Side-chain replacements in a minibinder against ferric uptake regulation protein

The target is the ferric uptake regulation protein from Lactobacillales.

Target sequence: MSQTLLDQIKDTLSEAGYKLTPQREVTVQVMIDQENERLSAEEIYLKVKNNNVGIGLATVYRTLEILTDLNILNKVTFQDGLARYDLNKHPNQHKPHYLLCLSCGKIEEVASDHLKGVEEEIESQYHFKIKDHRLIFHGICQECQMKESQDELE

Starting binder: SIAPFIKIFEEGLKVDPNDKEARAMLAELKRLEKNGESMSLQLGFRIFRLIYRLAQEYGLKEQVYKYLPDDHSEADYAAYRRRKRARQ

All structures here are computer models, and every effect on binding is predicted from them rather than measured.

Round 1 logs p.Leu68Glu in the binder, and predicted affinity worsens sharply. Leu68 lies in a loop and hydrogen-bonds through its backbone to target Arg62. The variant cannot be placed reliably on the target. Since glutamate offers the same backbone, the leucine side chain may help position the loop.

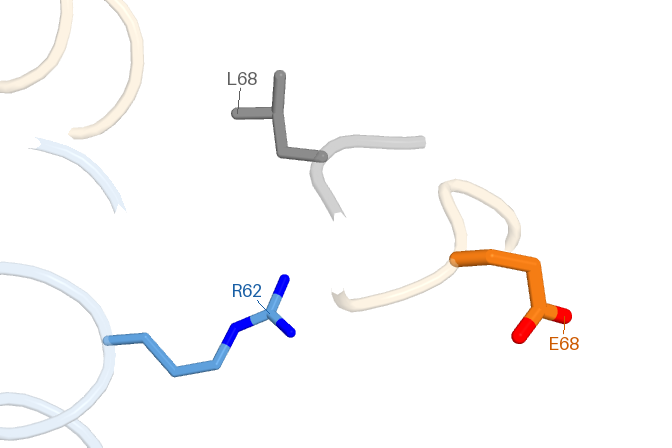
The p.Leu68Glu variant is overlaid on the baseline near target Arg62, with the old side chain gray, the new one orange and target residues blue. Here and below, any dashes link polar atoms that lie close in one sampled model; the discussion ignores those that don't recur across predictions.

In round 2, p.Tyr65Gln behaves as a badly compromised binder in the model. Tyr65, in helix 4, rests against target Arg62 and Ile66, whereas glutamine yields no dependable complex. The broad ring probably supplies packing that a slim amide cannot.

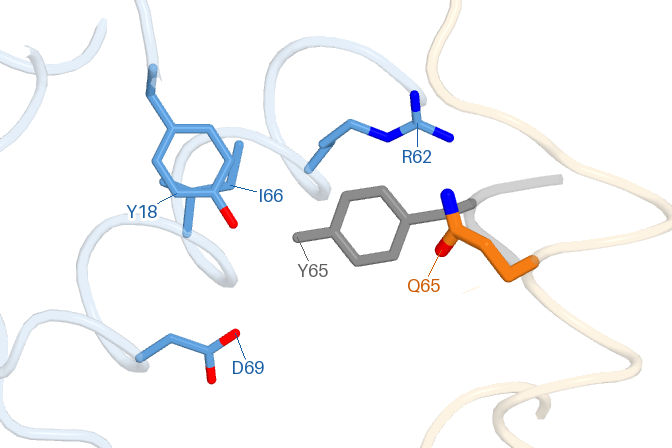
The p.Tyr65Gln variant is overlaid beside target Tyr18, Arg62, Ile66 and Asp69.

Predicted engagement of the target wanes with p.His72Ile in round 3. His72, in helix 5, lies against target Thr21 and Arg24, and the variant's placement is uncertain. A branched hydrocarbon may suit these polar neighbors poorly.

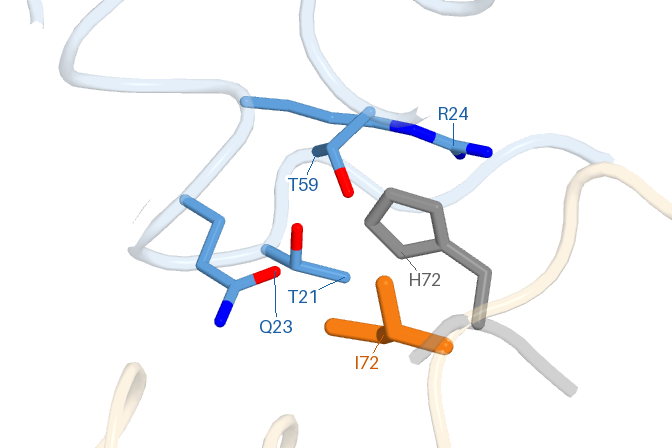
The p.His72Ile variant is overlaid near target Thr21, Gln23, Arg24 and Thr59.

If p.Leu54Met and p.His72Asn are made, as in round 4, binding is predicted to be better. Position 54, in helix 3, has no lasting target contact with either side chain. Asn72 only grazes target Thr21 and Arg24, and binder Phe45 loses target Leu46. The contacts do not explain the gain, and neither replacement can take sole credit. Both enter the baseline.

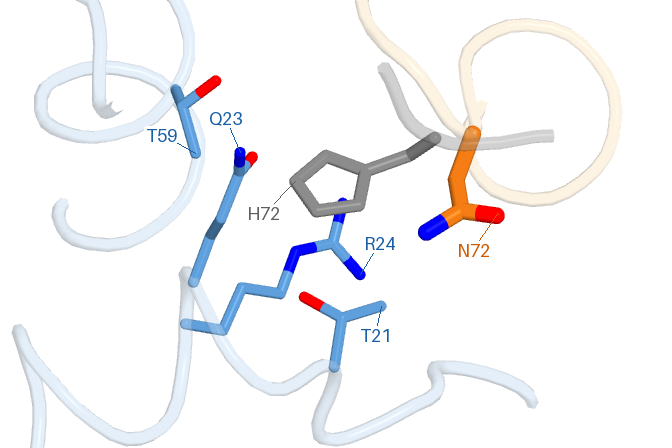
The p.His72Asn site appears with target Thr21, Gln23, Arg24 and Thr59.

Edited by p.Lys61Arg in round 5, the binder is expected to hold the target about as strongly. In helix 4, Lys61 forms a salt bridge with target Asp69, while arginine pairs with both Glu65 and Asp69. Binder Ser73 gains a hydrogen bond to target Arg62, but binder Val64 loses its own, and binder Tyr65 releases target Ile66 and Asp69. These changes seem to cancel, and the baseline stays.

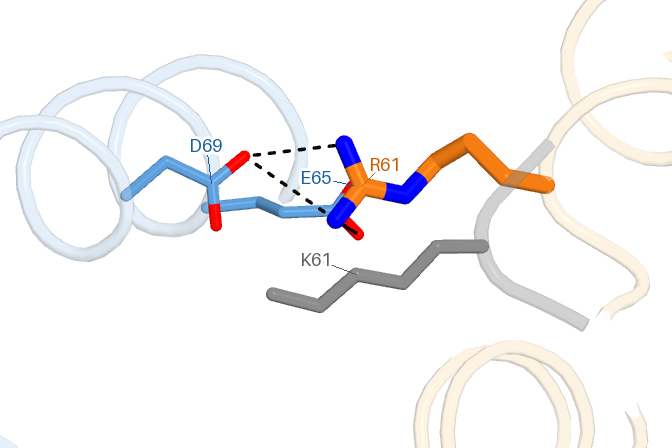
The p.Lys61Arg site appears with target Glu65 and Asp69.

With p.Gly44Glu and p.Lys61Arg in round 6, computed binding comes out stronger than for the baseline. The previous round's exchange of contacts recurs, while binder Phe45 regains target Leu46 and binder Tyr80 adds a backbone hydrogen bond to target Tyr18. Since arginine alone is neutral, Glu44 makes the difference, at least alongside Arg61. Like the glycine, it only skims target Leu57, so it may act by steadying helix 3. Both replacements are carried forward.

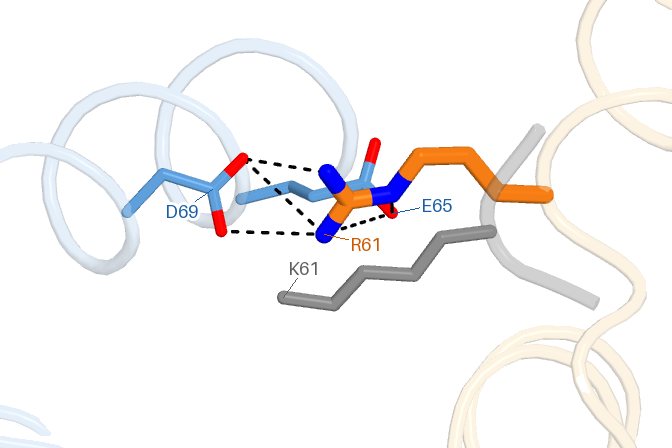
The p.Lys61Arg replacement of this pair is drawn with target Glu65 and Asp69.

Round 7 logs p.Phe48Tyr with p.Arg61Asp, and predicted affinity worsens. Either ring at position 48, in helix 3, sits against target Leu57, Ala58 and Tyr61. Asp61, however, gives up the salt bridges to target Glu65 and Asp69. Charge repulsion is a plausible cause, though the added hydroxyl may contribute.

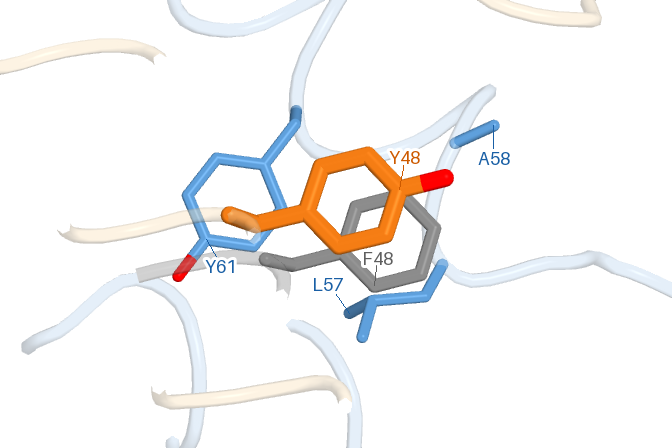
The p.Phe48Tyr site appears with target Leu57, Ala58 and Tyr61.

In round 8, the variant carrying p.Phe48Leu and p.Arg49Phe is modelled as a much poorer binder. In the baseline, Arg49 pairs with target Glu42 and leans on target Leu82. The variant lacks both that charge and the ring at position 48, and finds no trustworthy placement. Either loss could matter.

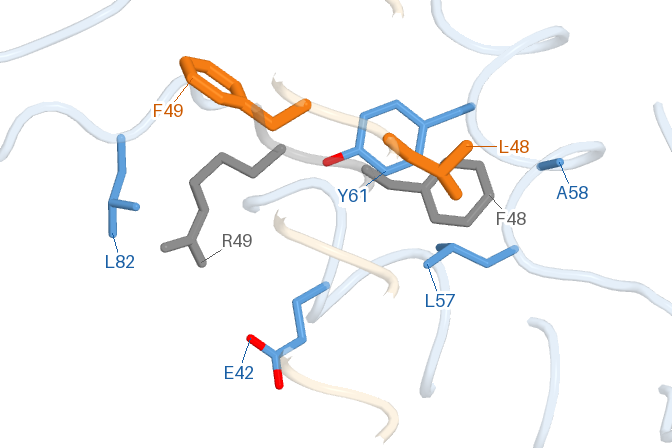
The p.Phe48Leu and p.Arg49Phe sites appear with target Glu42, Leu57, Ala58, Tyr61 and Leu82.

Predicted engagement wanes with p.Phe45Leu and p.Tyr80Phe in round 9. Phe45, in helix 3, covers target Glu42, Tyr45, Leu46 and Leu57, and leucine misses Leu46. Phe80, in helix 5, keeps the backbone bond to target Tyr18. Reduced coverage at position 45 is the more visible explanation, but it is not isolated.

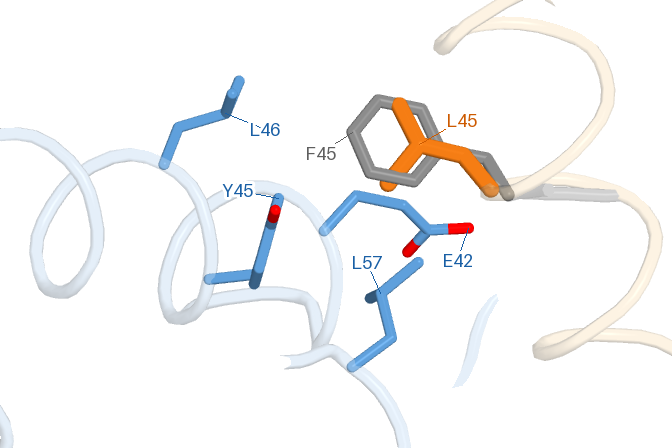
The p.Phe45Leu site appears with target Glu42, Tyr45, Leu46 and Leu57.

If p.Phe45Ser and p.Phe48Met are made, as in round 10, binding is predicted to be far poorer. Ser45 trades the ring's broad packing for a hydrogen bond to target Glu42, while Met48 keeps the same neighbors. The binder also loses Arg61's salt bridge to target Glu65 and Tyr80's bond to target Tyr18. A polar contact apparently cannot make up for both rings.

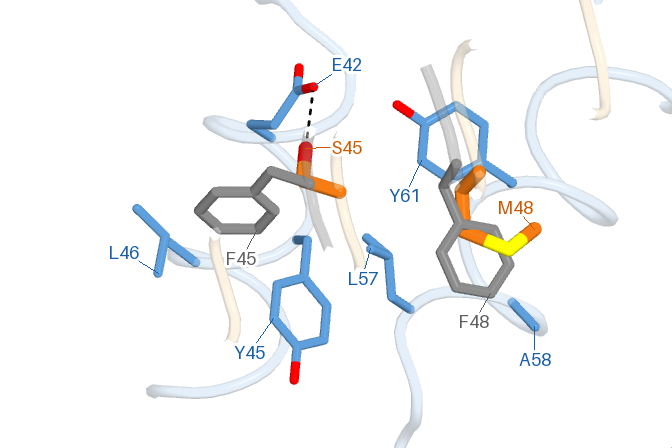
The p.Phe45Ser and p.Phe48Met sites appear with target Glu42, Tyr45, Leu46, Leu57, Ala58 and Tyr61.

Edited by p.Phe45Tyr and p.Arg83Tyr in round 11, the binder is expected to bind much less strongly. Tyrosine at 45 misses target Leu46, and binder Arg49 leaves target Leu82. In helix 5, Arg83 touches target Leu70 and hydrogen-bonds to the backbone of target Asp69, whereas Tyr83 only rests on Asp69. Either site could account for the drop.

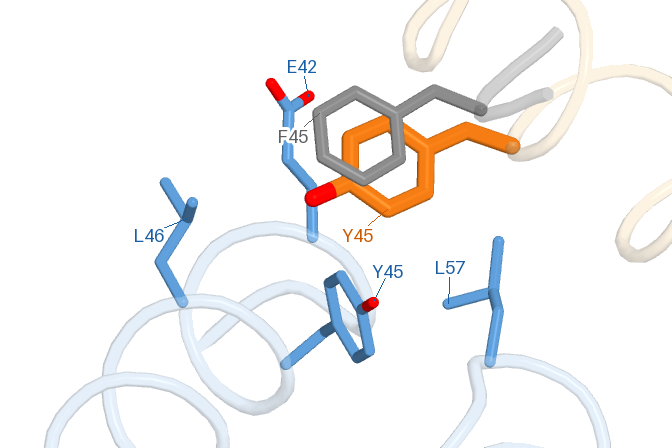
The p.Phe45Tyr site appears with target Glu42, Tyr45, Leu46 and Leu57.

With p.Phe48Leu alone in round 12, computed binding comes out far weaker than for the baseline. Leucine still meets target Leu57, Ala58 and Tyr61, but binder Phe45 and Arg49 lose target Leu46 and Leu82, respectively. Hydrophobicity alone seems insufficient here, and the flat ring may help seat the surrounding helix.

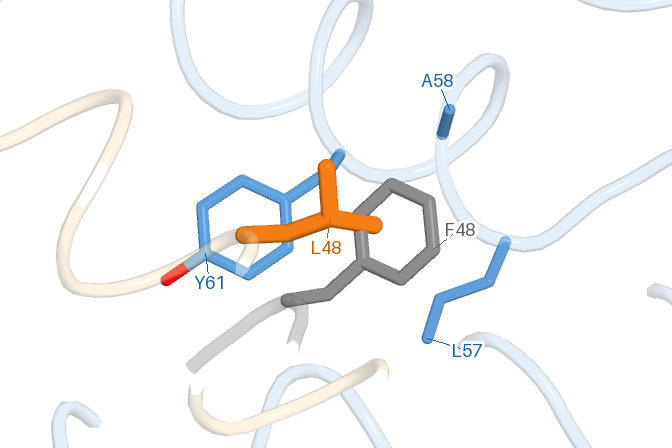
The p.Phe48Leu site appears with target Leu57, Ala58 and Tyr61.

Round 13 logs p.Leu68Ala, and predicted affinity worsens. The backbone bond to target Arg62 survives, but that arginine's salt bridge passes from binder Asp70 to Asp76. Binder Tyr65 gains contacts, while Phe45 and Arg61 lose some packing. This rearrangement again suggests that leucine's bulk organizes the loop.

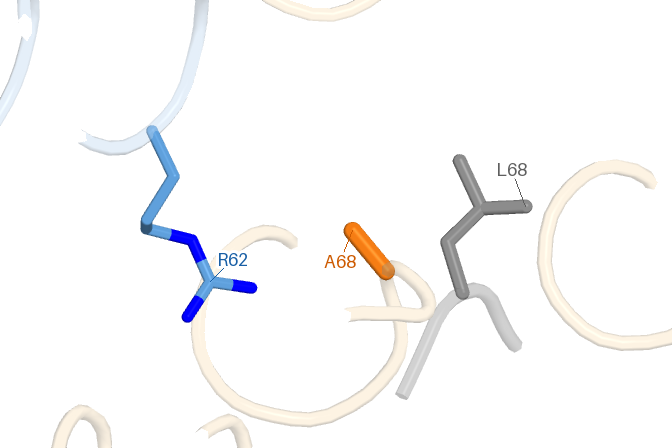
The p.Leu68Ala site appears with target Arg62.

In round 14, p.Asn72Tyr behaves as a compromised binder in the model. Asparagine brushes target Thr21 and Arg24, but tyrosine finds no stable partner. The binder shifts, separating its Asp70 and Ser73 from target Arg62 and its Asp76 from target Tyr18. The ring is probably too large for this spot.

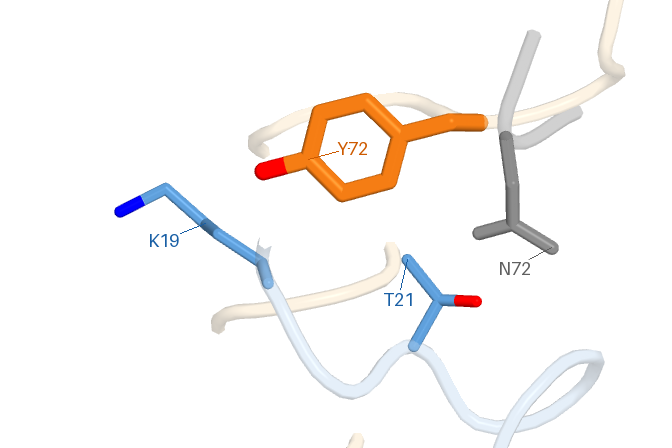
The p.Asn72Tyr site appears near target Lys19 and Thr21, with the baseline binder overlaid on the variant's pose.

Predicted engagement wanes steeply with p.Glu44Ala and p.Phe45Tyr in round 15. In the baseline, Glu44 hardly reaches target Leu57, while Phe45 packs broadly. The variant has no reliable pose to compare. Tyrosine at 45 again accompanies a large loss, hinting that its hydroxyl fits poorly, although it is not tested alone.

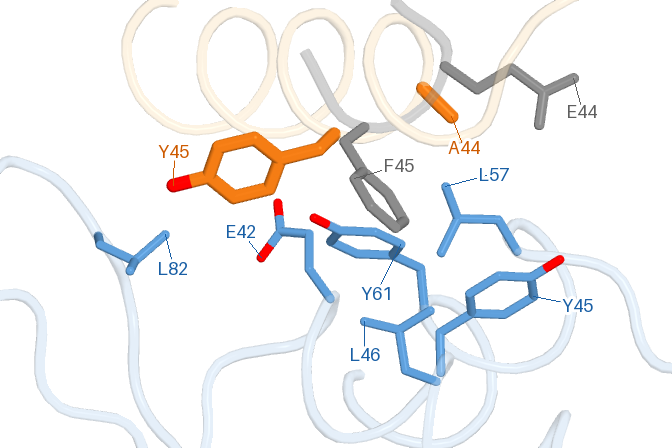
The p.Glu44Ala and p.Phe45Tyr variant is overlaid near target Glu42, Tyr45, Leu46, Leu57, Tyr61 and Leu82.

If p.Arg83Leu is made, as in round 16, binding is predicted to be better. Leucine settles against target Asp69 and Leu70, and binder Arg87 takes over the hydrogen bond to the Asp69 backbone. Binder Asn72 also closes onto target Arg24. A compact nonpolar side chain likely suits target Leu70, especially with the polar bond supplied from a helical turn away. The replacement joins the baseline.

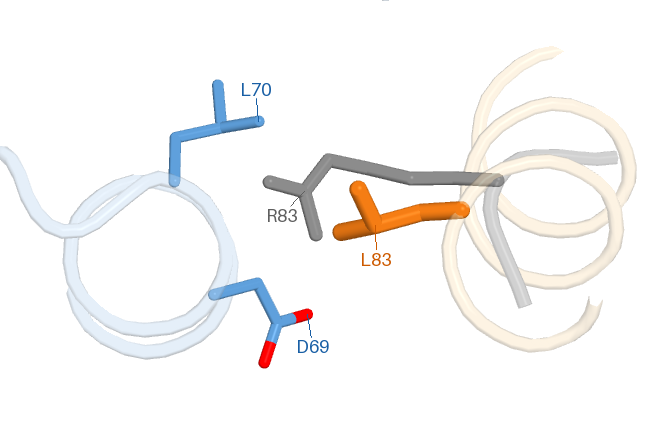
The p.Arg83Leu site appears with target Asp69 and Leu70.

Edited by p.Leu68Arg and p.Asn72His in round 17, the binder is expected to bind far less strongly. Leu68 and Asn72 meet target Arg62 and Arg24 in the baseline, but the variant gives no credible complex. A positive charge near target Arg62 may disturb the loop, though the restored histidine could share the blame.

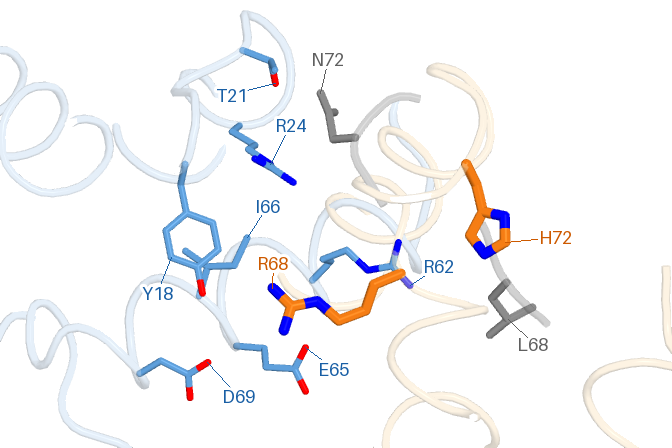
The p.Leu68Arg and p.Asn72His variant is overlaid near target Tyr18, Thr21, Arg24, Arg62, Glu65, Ile66 and Asp69.

The best design comes from round 16 and carries p.Gly44Glu, p.Leu54Met, p.Lys61Arg, p.His72Asn and p.Arg83Leu. Its interface is modelled with confidence, and its predicted binding is far better than the starting binder's.

Final binder: SIAPFIKIFEEGLKVDPNDKEARAMLAELKRLEKNGESMSLQLEFRIFRLIYRMAQEYGLREQVYKYLPDDNSEADYAAYRRLKRARQ

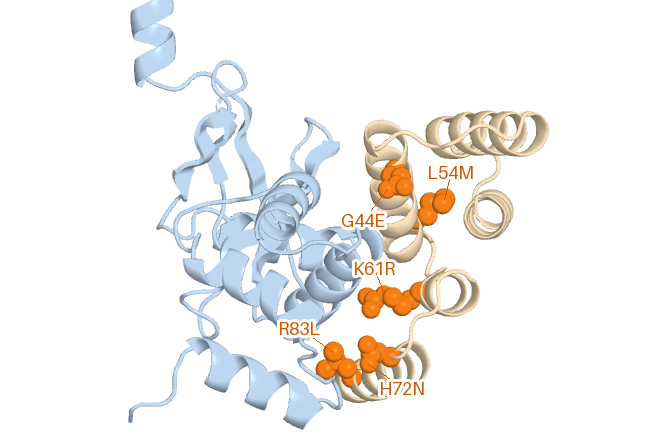
The final complex shows the target in pale blue and the binder in pale orange, with replaced side chains as orange spheres.

The predictions favor phenylalanine at binder positions 45 and 48, covering the target surface around Tyr45, Leu57 and Tyr61. The evidence is cleanest at 48, but every variant with a smaller side chain or tyrosine at either position fares worse. They also favor the binder's aromatic Tyr65 and bulky, nonpolar Leu68 beside target Arg62, which binder Asp70 and Ser73 engage as well. Avoid glutamine at 65, and charge or truncation at 68.

Around this core, the models prefer a positive residue at binder position 61, facing target Glu65 and Asp69, along with glutamate over glycine at 44. In helix 5 they favor leucine at 83 against target Leu70, and a small polar residue at 72 beside target Arg24, where isoleucine and tyrosine are best avoided.